The target was an antibiotic biosynthesis monooxygenase from a Deltaproteobacteria bacterium, possibly one domain of it, with this sequence: MALTKIIIERKIKPGMENEFKRLMQEVLSRAVHSDGFISGETLQSVDDPTLYVTISQWKDISFWNDWVNSTERKKRQEEYERILSEPTRILALRYE

The binder was an antibody Fv, a VH paired with a VL, and it began as: VH: QVQLQQSGPGLVKPSQTLSLTCTVAGGSSSEDYYLYSWIRQPAGKGLEWIGRIGDDGRTKYNPSLKSRVTISVDTSKNQFSLRLSSVTAEDTAVYYCARITLNNFHPTFDLHVWGKGTTVTVSS VL: AIRMTQSPSSLSASVGDRVTITCQASQDIAFALNWYQQKPGKAPKLLIYVASKLATGVPSRFSGSGFGTDFTFTISSLQPEDIATYYCQQSWDYPLTFGQGTKLEIK

Computed backbone of the complex, before any changes:
């Protein structure tokens, strides 16, 4: 197993910040019960208030793949897409 | 200031079910997600994690206890409970409840609140 | 289940001393380690989470470090109120497990 850090960049349509925050909190409430989940947090860009970055940590990339491809997570992704101004950008990283 | 108030009997006979309740006083927000845990400590010994439950009712249990343990939550009453069936003298311990606050935008995993503990003796 | 082994089991030190307690995990747990303080007759109190971050309201004399299997908890200048038993706890895998404890006494 290799500790994996996931970086997710999302740009939110202006005015959708409260809806985004609700969706993110609901996703966290489910992710915390997923196998291999360690931690997650979401930060706002200081230069672009519509840009949010989620940083999560997983025991291994396989656990992230299982989570992100789950039926539950896919339904939430559809909800996100309605409030995003651009496609989601994801980086999966490991420690060297 | 949030407090966890524990209630339940301190003496239980072998083969019976231990039932404890923890009530959250103050300090709760509809914007947060909470995980509620039970932990026990036999006299003069270390700590054993029993299990946890989230606000949505999802649980994880210590495999050593899984067949005998049920944790439940009633968010309308700000309560969560432990039931441990078929107890023996080995279940004699101080039982603690605890709560962790989870917020995606305010990562405060350091907001661990513990109850004062309930001493439970299993004796004939 | 992941075994957590603390050293020493007990420790006696003078006020002002630097105190170090170690914790070893039976497998790699990255930084998923917490430290708790338990005073006699009281519930445990979280001091350090994710190996090195201080919990809210915890004095800066407490610190933690480590990654993987070997972790260190330090009190830079021991105070009389630091008499307690200290526990490490891994949060990498279920069941969550604690070290056996280190009892700290003042000379």
């Amino acid at each position: 197993m290799a500790l994996t850090k996931i970086i997710i960049e999302r740009k939110i349509k202006p005015g959708m910040e409260n809806e985004f925050k609700r969706l993110m909190q609901e996703v966290l409430s489910r992710a915390v019960h997923s196998d291999g989940f360690i931690s997650g947090e979401t930060l706002q860009s200081v230069d672009d208030p519509t840009l949010y970055v989620t940083i999560s940590q997983w025991k291994d990339i396989s656990f992230w793949n299982d989570w992100v491809n789950s039926t539950e997570r896919k339904k939430r992704q559809e909800e996100y897409e309605r409030i995003l101004s651009e496609p989601t950008r994801i980086l999966a990283l490991r420690y060297e | 200031q949030v407090q966890l108030q524990q209630s339940g009997p301190g003496l239980v006979k072998p083969s019976q079910t231990l039932s404890l309740t923890c009530t959250v006083a103050g300090g709760s927000s509809s914007e947060d997600y909470y995980l509620y845990s039970w932990i026990r400590q036999p006299a003069g010994k270390g700590l054993e994690w029993i299990g946890r439950i989230g606000d949505d009712g999802r649980t994880k249990y210590n495999p050593s206890l899984k067949s005998r343990v049920t944790i439940s939550v009633d968010t309308s009453k700000n309560q969560f409970s432990l039931r441990l069936s078929s107890v023996t003298a080995e279940d004699t311990a101080v039982y603690y409840c605890a709560r962790i606050t989870l917020n995606n935008f305010h990562p405060t995993f350091d907001l661990h609140v513990w109850g004062k503990g309930t001493t439970v003796t299993v004796s004939s | 289940a992941i075994r957590m082994t603390q050293s020493p089991s007990s420790l006696s030190a003078s006020v002002g001393d630097r105190v170090t307690i170690t914790c070893q995990a039976s497998q790699d747990i990255a930084f998923a380690l917490n430290w708790y303080q338990q005073k006699p007759g009281k519930a445990p109190k979280l001091l350090i989470y994710v190996a090195s971050k201080l919990a809210t309201g915890v004095p800066s004399r407490f610190s933690g470090s480590g990654f993987g299997t070997d972790f260190t908890f330090t009190i830079s200048s021991l105070q009389p109120e630091d008499i307690a038993t200290y526990y490490c706890q891994q949060s990498w895998d279920y069941p969550l497990t604690f070290g056996q404890g280190t009892k700290l006494e003042i000379k």

Residues are numbered sequentially along each chain. Structures and effects alike were computed: each effect rests on how a structure prediction model scored the interface, not on a measurement.

In the starting model, VH covered the target's helical face. VH Tyr33 lay on target Ser29 and Val32 and hydrogen-bonded to His33, while VH Phe105 sat among Phe20, Lys21, Met24, Thr42 and Tyr52. VH Arg58 paired with target Glu72, though near the like-charged Arg30. VL lay to one side, where Phe31, Phe67 and Trp92 gathered around target Leu3 and VL Asp93 formed a salt bridge with Lys59.

The first variant scored was p.Asp32Gly in VH. Predicted verdict: loss. The starting design remained the running best. Asp32, in CDR-H1, had only brushed target Gln25, and Gly32 could not be placed with confidence. Glycine has no side chain and is flexible, so a less settled loop may be to blame, though the contacts do not show it.

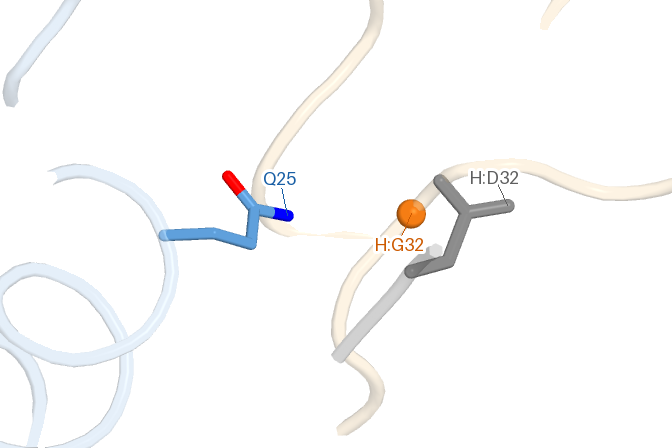
VH p.Asp32Gly laid onto the earlier pose, with the old side chain in gray, the new residue in orange and target Gln25 in blue. The close-ups each come from a single predicted structure, whose polar contacts are dashed; the text follows the consensus of the predictions, so the two can differ.

Next came p.Ser91Trp in VL. Predicted binding strength for this variant seemed higher than for the running best, so the mutation was carried forward. Ser91, in CDR-L3, had made no lasting contact with the target; Trp91 lay against target Ile38. The gain came even though VH Leu102 lost a backbone hydrogen bond to Gln25 and VL Phe67 lost its contact with Leu3. A broad aromatic side chain probably suited the greasy isoleucine better than a small polar one.

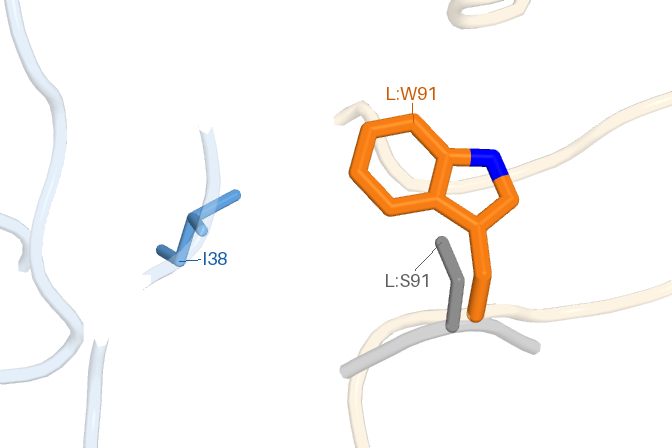
VL p.Ser91Trp beside target Ile38.

Benchmarked against the new running best, the VH p.Arg58Asp variant ranked lower for predicted binding and was dropped. Arg58, in CDR-H2, had rested on target His33 close to Arg30. Asp58 still touched His33 and hydrogen-bonded to it, and it removed the like-charge approach to Arg30. That did not pay overall, perhaps because a short acidic side chain cannot pair with nearby Glu72 as an arginine can.

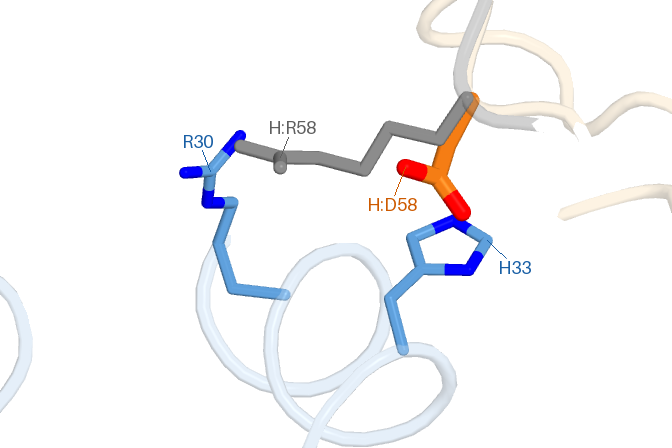
VH p.Arg58Asp near target Arg30 and His33.

The mutation after that was p.Leu35Thr in VH. According to the prediction, this variant bound the target worse than the running best, which stood unchanged. Leu35, in CDR-H1, had come only marginally close to target His33, and Thr35 made no lasting contact. VH Asp56 gained a hydrogen bond to His33, but this did not compensate. Threonine is smaller and more polar than leucine, so lost greasy surface is a plausible cause.

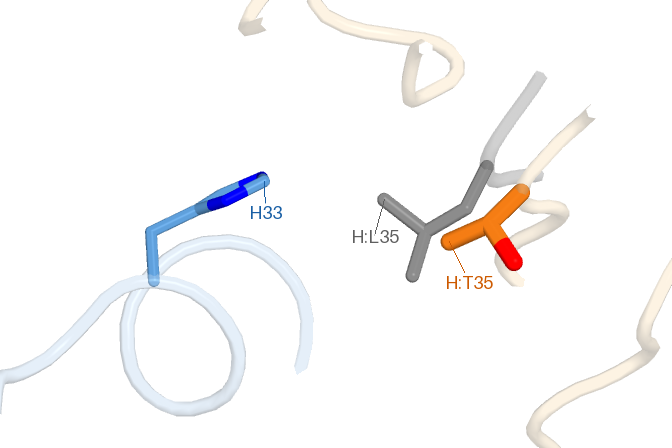
VH p.Leu35Thr near target His33.

Two CDR-H1 mutations were then made together, p.Asp32Gly and p.Tyr33Phe in VH. The modeled complex suggested that the pair, versus the running best, loosened binding to the target, and neither was kept. Gly32 stayed at the edge of Gln25, much as Asp32 had. Phe33 held Ser29 and Val32 and added Leu28, but without a hydroxyl it lost the hydrogen bond to His33. That loss may have mattered, but the pair cannot separate the two effects.

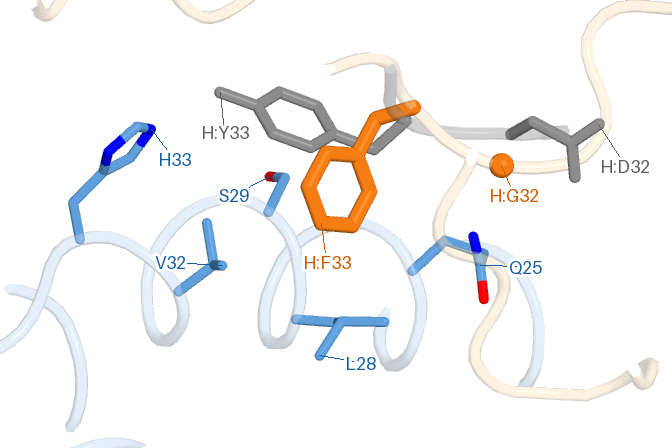
VH p.Tyr33Phe and p.Asp32Gly with target Gln25, Leu28, Ser29, Val32 and His33.

Scored next was p.Gly54Arg in VH. Predicted verdict: a large loss, and the running best stood. Gly54, in CDR-H2, had made no lasting contact, and Arg54 could not be placed confidently. The contacts therefore give no direct explanation; a long, charged side chain may simply have been hard to accommodate there.

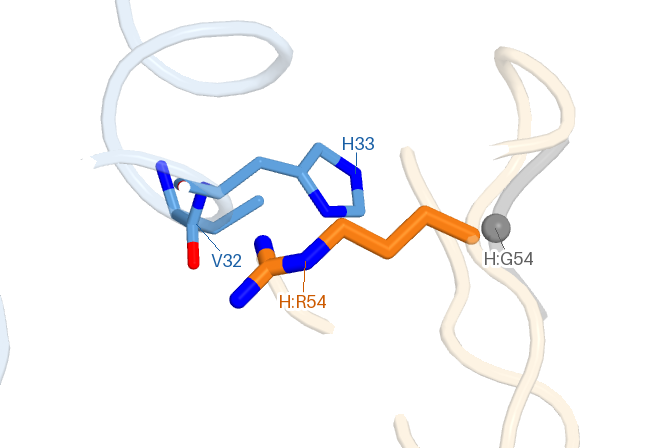
VH p.Gly54Arg laid onto the earlier pose, with target Val32 and His33.

Then p.Asn103Phe was tried in VH. Predicted binding strength for this variant seemed lower than for the running best, and the mutation was discarded. Asn103, in CDR-H3, had only skimmed target Gln25 and Leu28. Phe103 found no stable partner, and neighboring VH Asn104 lost a hydrogen bond to Thr42. The bulky ring may have disturbed the loop without finding a surface of its own.

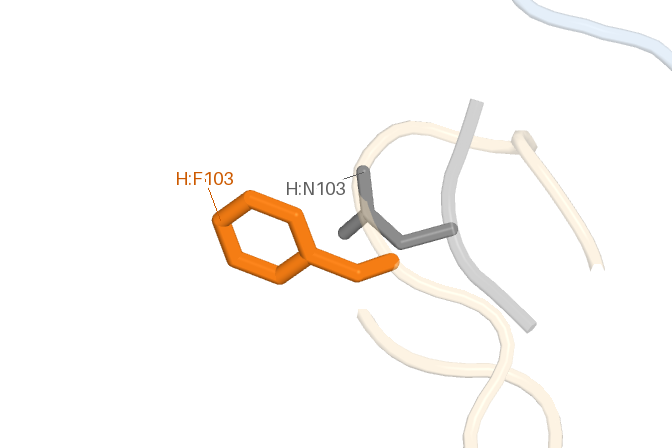
VH p.Asn103Phe, with the old binder laid onto the new pose and no target residue close enough to be drawn.

The following variant joined p.Tyr33Phe and p.Phe105Met in VH. Benchmarked against the running best, it ranked lower for predicted binding, and neither mutation was retained. Phe33 kept Ser29 and Val32 but lost the hydrogen bond to His33. Met105, in CDR-H3, still touched Met24, Thr42 and Tyr52 but gave up Phe20 and Lys21. VH Asn104 also lost a hydrogen bond to Thr42. Either a missing hydroxyl or a missing ring could have contributed; the pair does not say which.

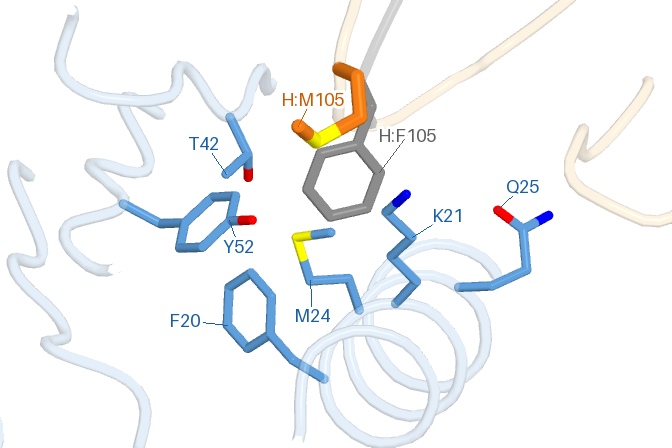
VH p.Phe105Met with target Phe20, Lys21, Met24, Gln25, Thr42 and Tyr52.

Position 33 of VH was changed again, this time alone, as p.Tyr33Asn. According to the prediction, the variant bound the target worse than the running best, so Tyr33 stayed. Asn33 remained against Ser29 and Val32 and hydrogen-bonded to Ser29, but no longer to His33. VH Asp56 took up a hydrogen bond to His33 instead, while VH Asn104 lost one to Thr42. Asparagine is polar but lacks tyrosine's large ring, which may explain the shortfall.

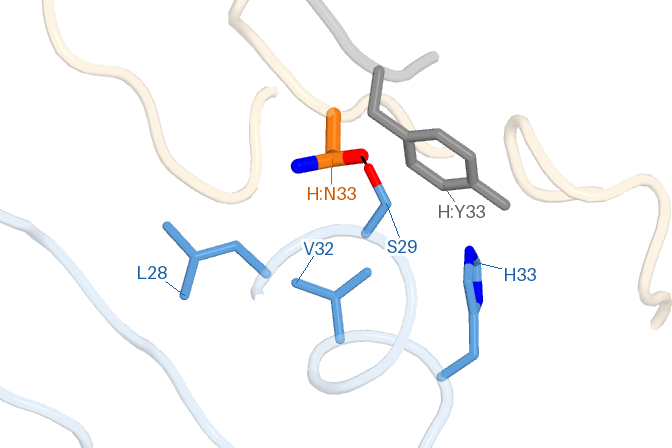
VH p.Tyr33Asn with target Leu28, Ser29, Val32 and His33.

Next was p.Asn104Phe in VH. The modeled complex suggested that this mutation, versus the running best, did not change binding to the target, and it was not adopted. Phe104 kept Leu28, the backbone hydrogen bond to Gln25 and the backbone pairing with Thr42. It gave up side-chain contact with Met24 and Thr42 but reached Val32 and Gly40. New greasy contact may have offset the lost polar contact.

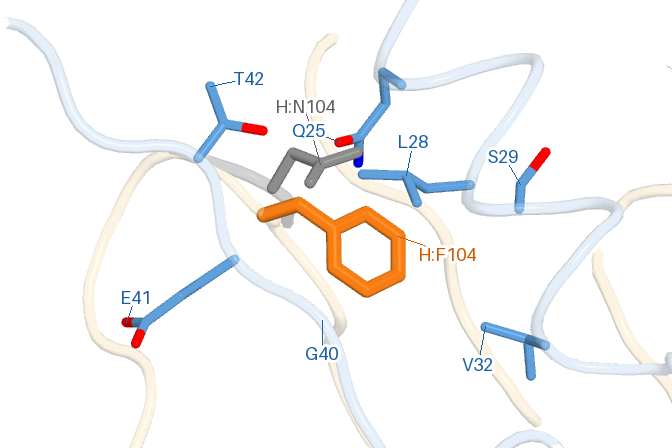
VH p.Asn104Phe with target Gln25, Leu28, Ser29, Val32, Gly40, Glu41 and Thr42.

A pair spanning both chains was scored next, p.Arg52Val in VH and p.Asp93Gln in VL. Predicted verdict: a large loss, with neither mutation kept. Arg52, in CDR-H2, had hydrogen-bonded to target His33, and Asp93, in CDR-L3, had formed a salt bridge with Lys59. Neither replacement could be placed confidently. Valine cannot hydrogen-bond through its side chain and neutral glutamine cannot form a salt bridge, so both losses are plausible causes, in unknown shares.

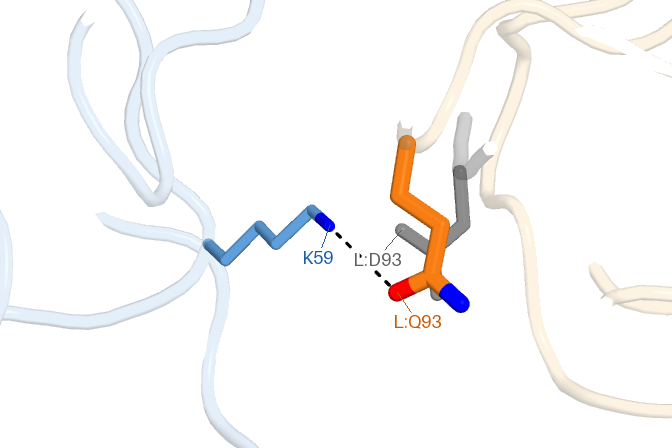
VL p.Asp93Gln near target Lys59.

Attention then moved to CDR-L1, with p.Ala32Val in VL. Predicted binding strength for this variant seemed higher than for the running best, and it became the new one. Ala32 had made no lasting contact, whereas Val32 just reached target Ile38. Around it, VL Phe67 regained Leu3 as VL Trp92 let go of it. A slightly larger greasy side chain near isoleucine is a reasonable, if modest, explanation.

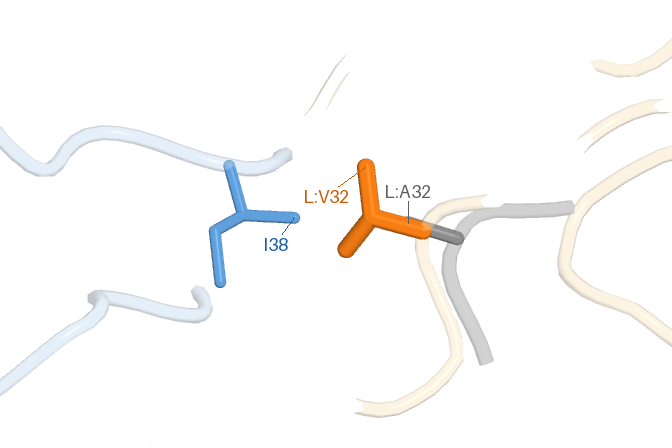
VL p.Ala32Val near target Ile38.

On this updated design, p.Phe105Ile was tried in VH. Benchmarked against the running best, the variant ranked far lower for predicted binding, and Phe105 was kept. Phe105 had rested on Lys21, Met24, Thr42 and Tyr52; Ile105 only grazed Thr42. VL Phe31 also lost Ile38. Isoleucine is greasy too, so the missing aromatic ring is the likelier problem.

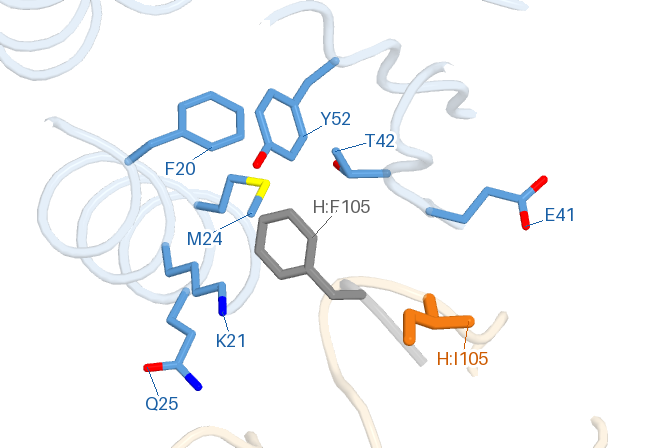
VH p.Phe105Ile with target Phe20, Lys21, Met24, Gln25, Glu41, Thr42 and Tyr52.

The same residue was then cut back further, as p.Phe105Ala in VH. According to the prediction, this variant too bound the target worse than the running best, and it was set aside. Ala105 likewise kept only a marginal contact with Thr42, and VL Phe31 again lost Ile38. Loss of the ring fits here as well, but the contacts do not explain why the drop was smaller than with isoleucine.

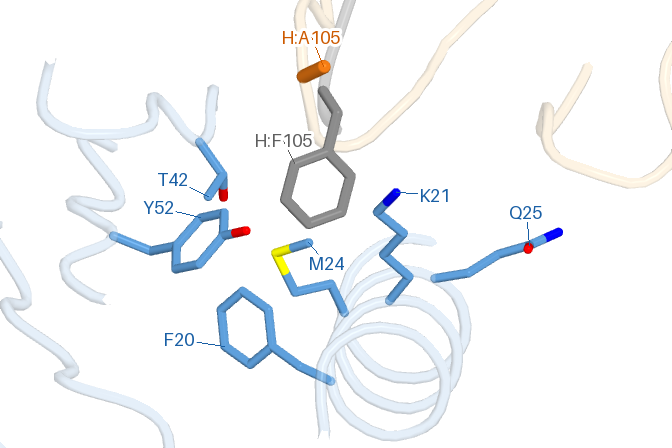
VH p.Phe105Ala with target Phe20, Lys21, Met24, Gln25, Thr42 and Tyr52.

The last variant combined p.Asn104Ala in VH with p.Ala30Tyr in VL. The modeled complex suggested that the pair, versus the running best, tightened binding to the target, and both were carried forward. Ala104 lost a side-chain hydrogen bond to the backbone of Met24 but kept Met24, Leu28 and the backbone pairing with Thr42. VL Tyr30, in CDR-L1, went from grazing Leu3 to covering Ala2, Leu3 and Tyr95, with a hydrogen bond to the backbone of Leu3. VH Arg58 also regained its salt bridge with Glu72. Tyrosine's added surface is a likely contributor, but the pair was never split.

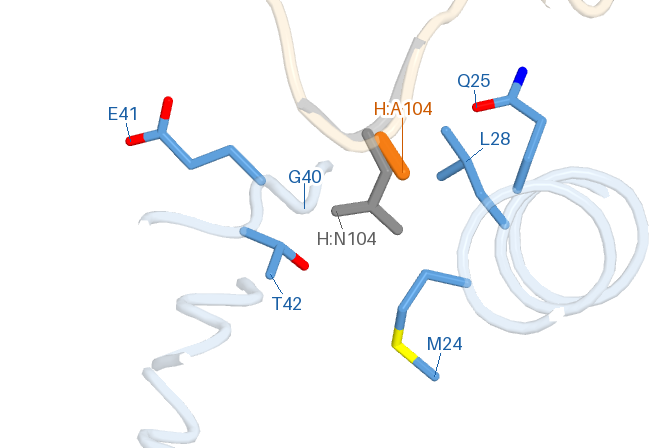
VH p.Asn104Ala with target Met24, Gln25, Leu28, Gly40, Glu41 and Thr42.

That last variant was the overall best, and its predicted binding ranked far above that of the starting design. It carried p.Asn104Ala in VH and p.Ala30Tyr, p.Ala32Val and p.Ser91Trp in VL: VH: QVQLQQSGPGLVKPSQTLSLTCTVAGGSSSEDYYLYSWIRQPAGKGLEWIGRIGDDGRTKYNPSLKSRVTISVDTSKNQFSLRLSSVTAEDTAVYYCARITLNAFHPTFDLHVWGKGTTVTVSS VL: AIRMTQSPSSLSASVGDRVTITCQASQDIYFVLNWYQQKPGKAPKLLIYVASKLATGVPSRFSGSGFGTDFTFTISSLQPEDIATYYCQQWWDYPLTFGQGTKLEIK

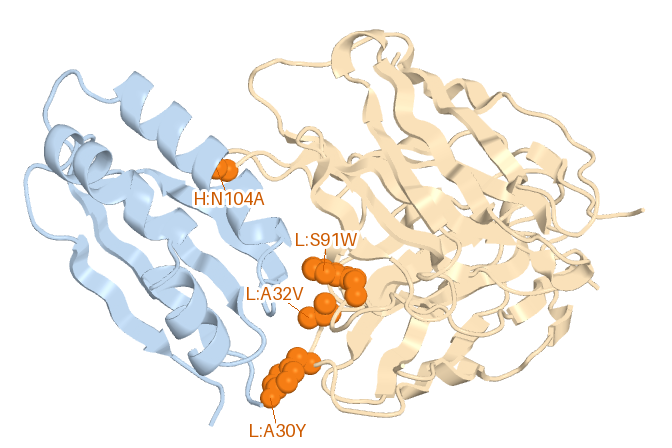
The whole final complex, target pale blue and binder pale orange, with the side chains that differ from the start as orange spheres.

Taken together, the predictions favor a large aromatic anchor at VH 105, set among target Met24, Thr42 and Tyr52: alanine and isoleucine both fell short alone, and methionine did so in a pair. At VH 33 they favor tyrosine, which joins a ring to a hydrogen bond with His33; asparagine was worse alone, and phenylalanine appeared only in losing pairs. VH 104 looks more tolerant, since phenylalanine was level and alanine belonged to a gaining pair, and the backbone pairing with Thr42 survived both.

Charge matters at the edges. The predictions favor arginine over aspartate at VH 58, near Glu72, and they support keeping VH Arg52 and VL Asp93, although those two were only tested together. On VL, they favor greasy or aromatic side chains facing Ile38, as with Trp91 and Val32, and probably tyrosine at position 30 over Leu3 and Tyr95. They advise against arginine at VH 54, phenylalanine at VH 103, threonine at VH 35 and glycine at VH 32.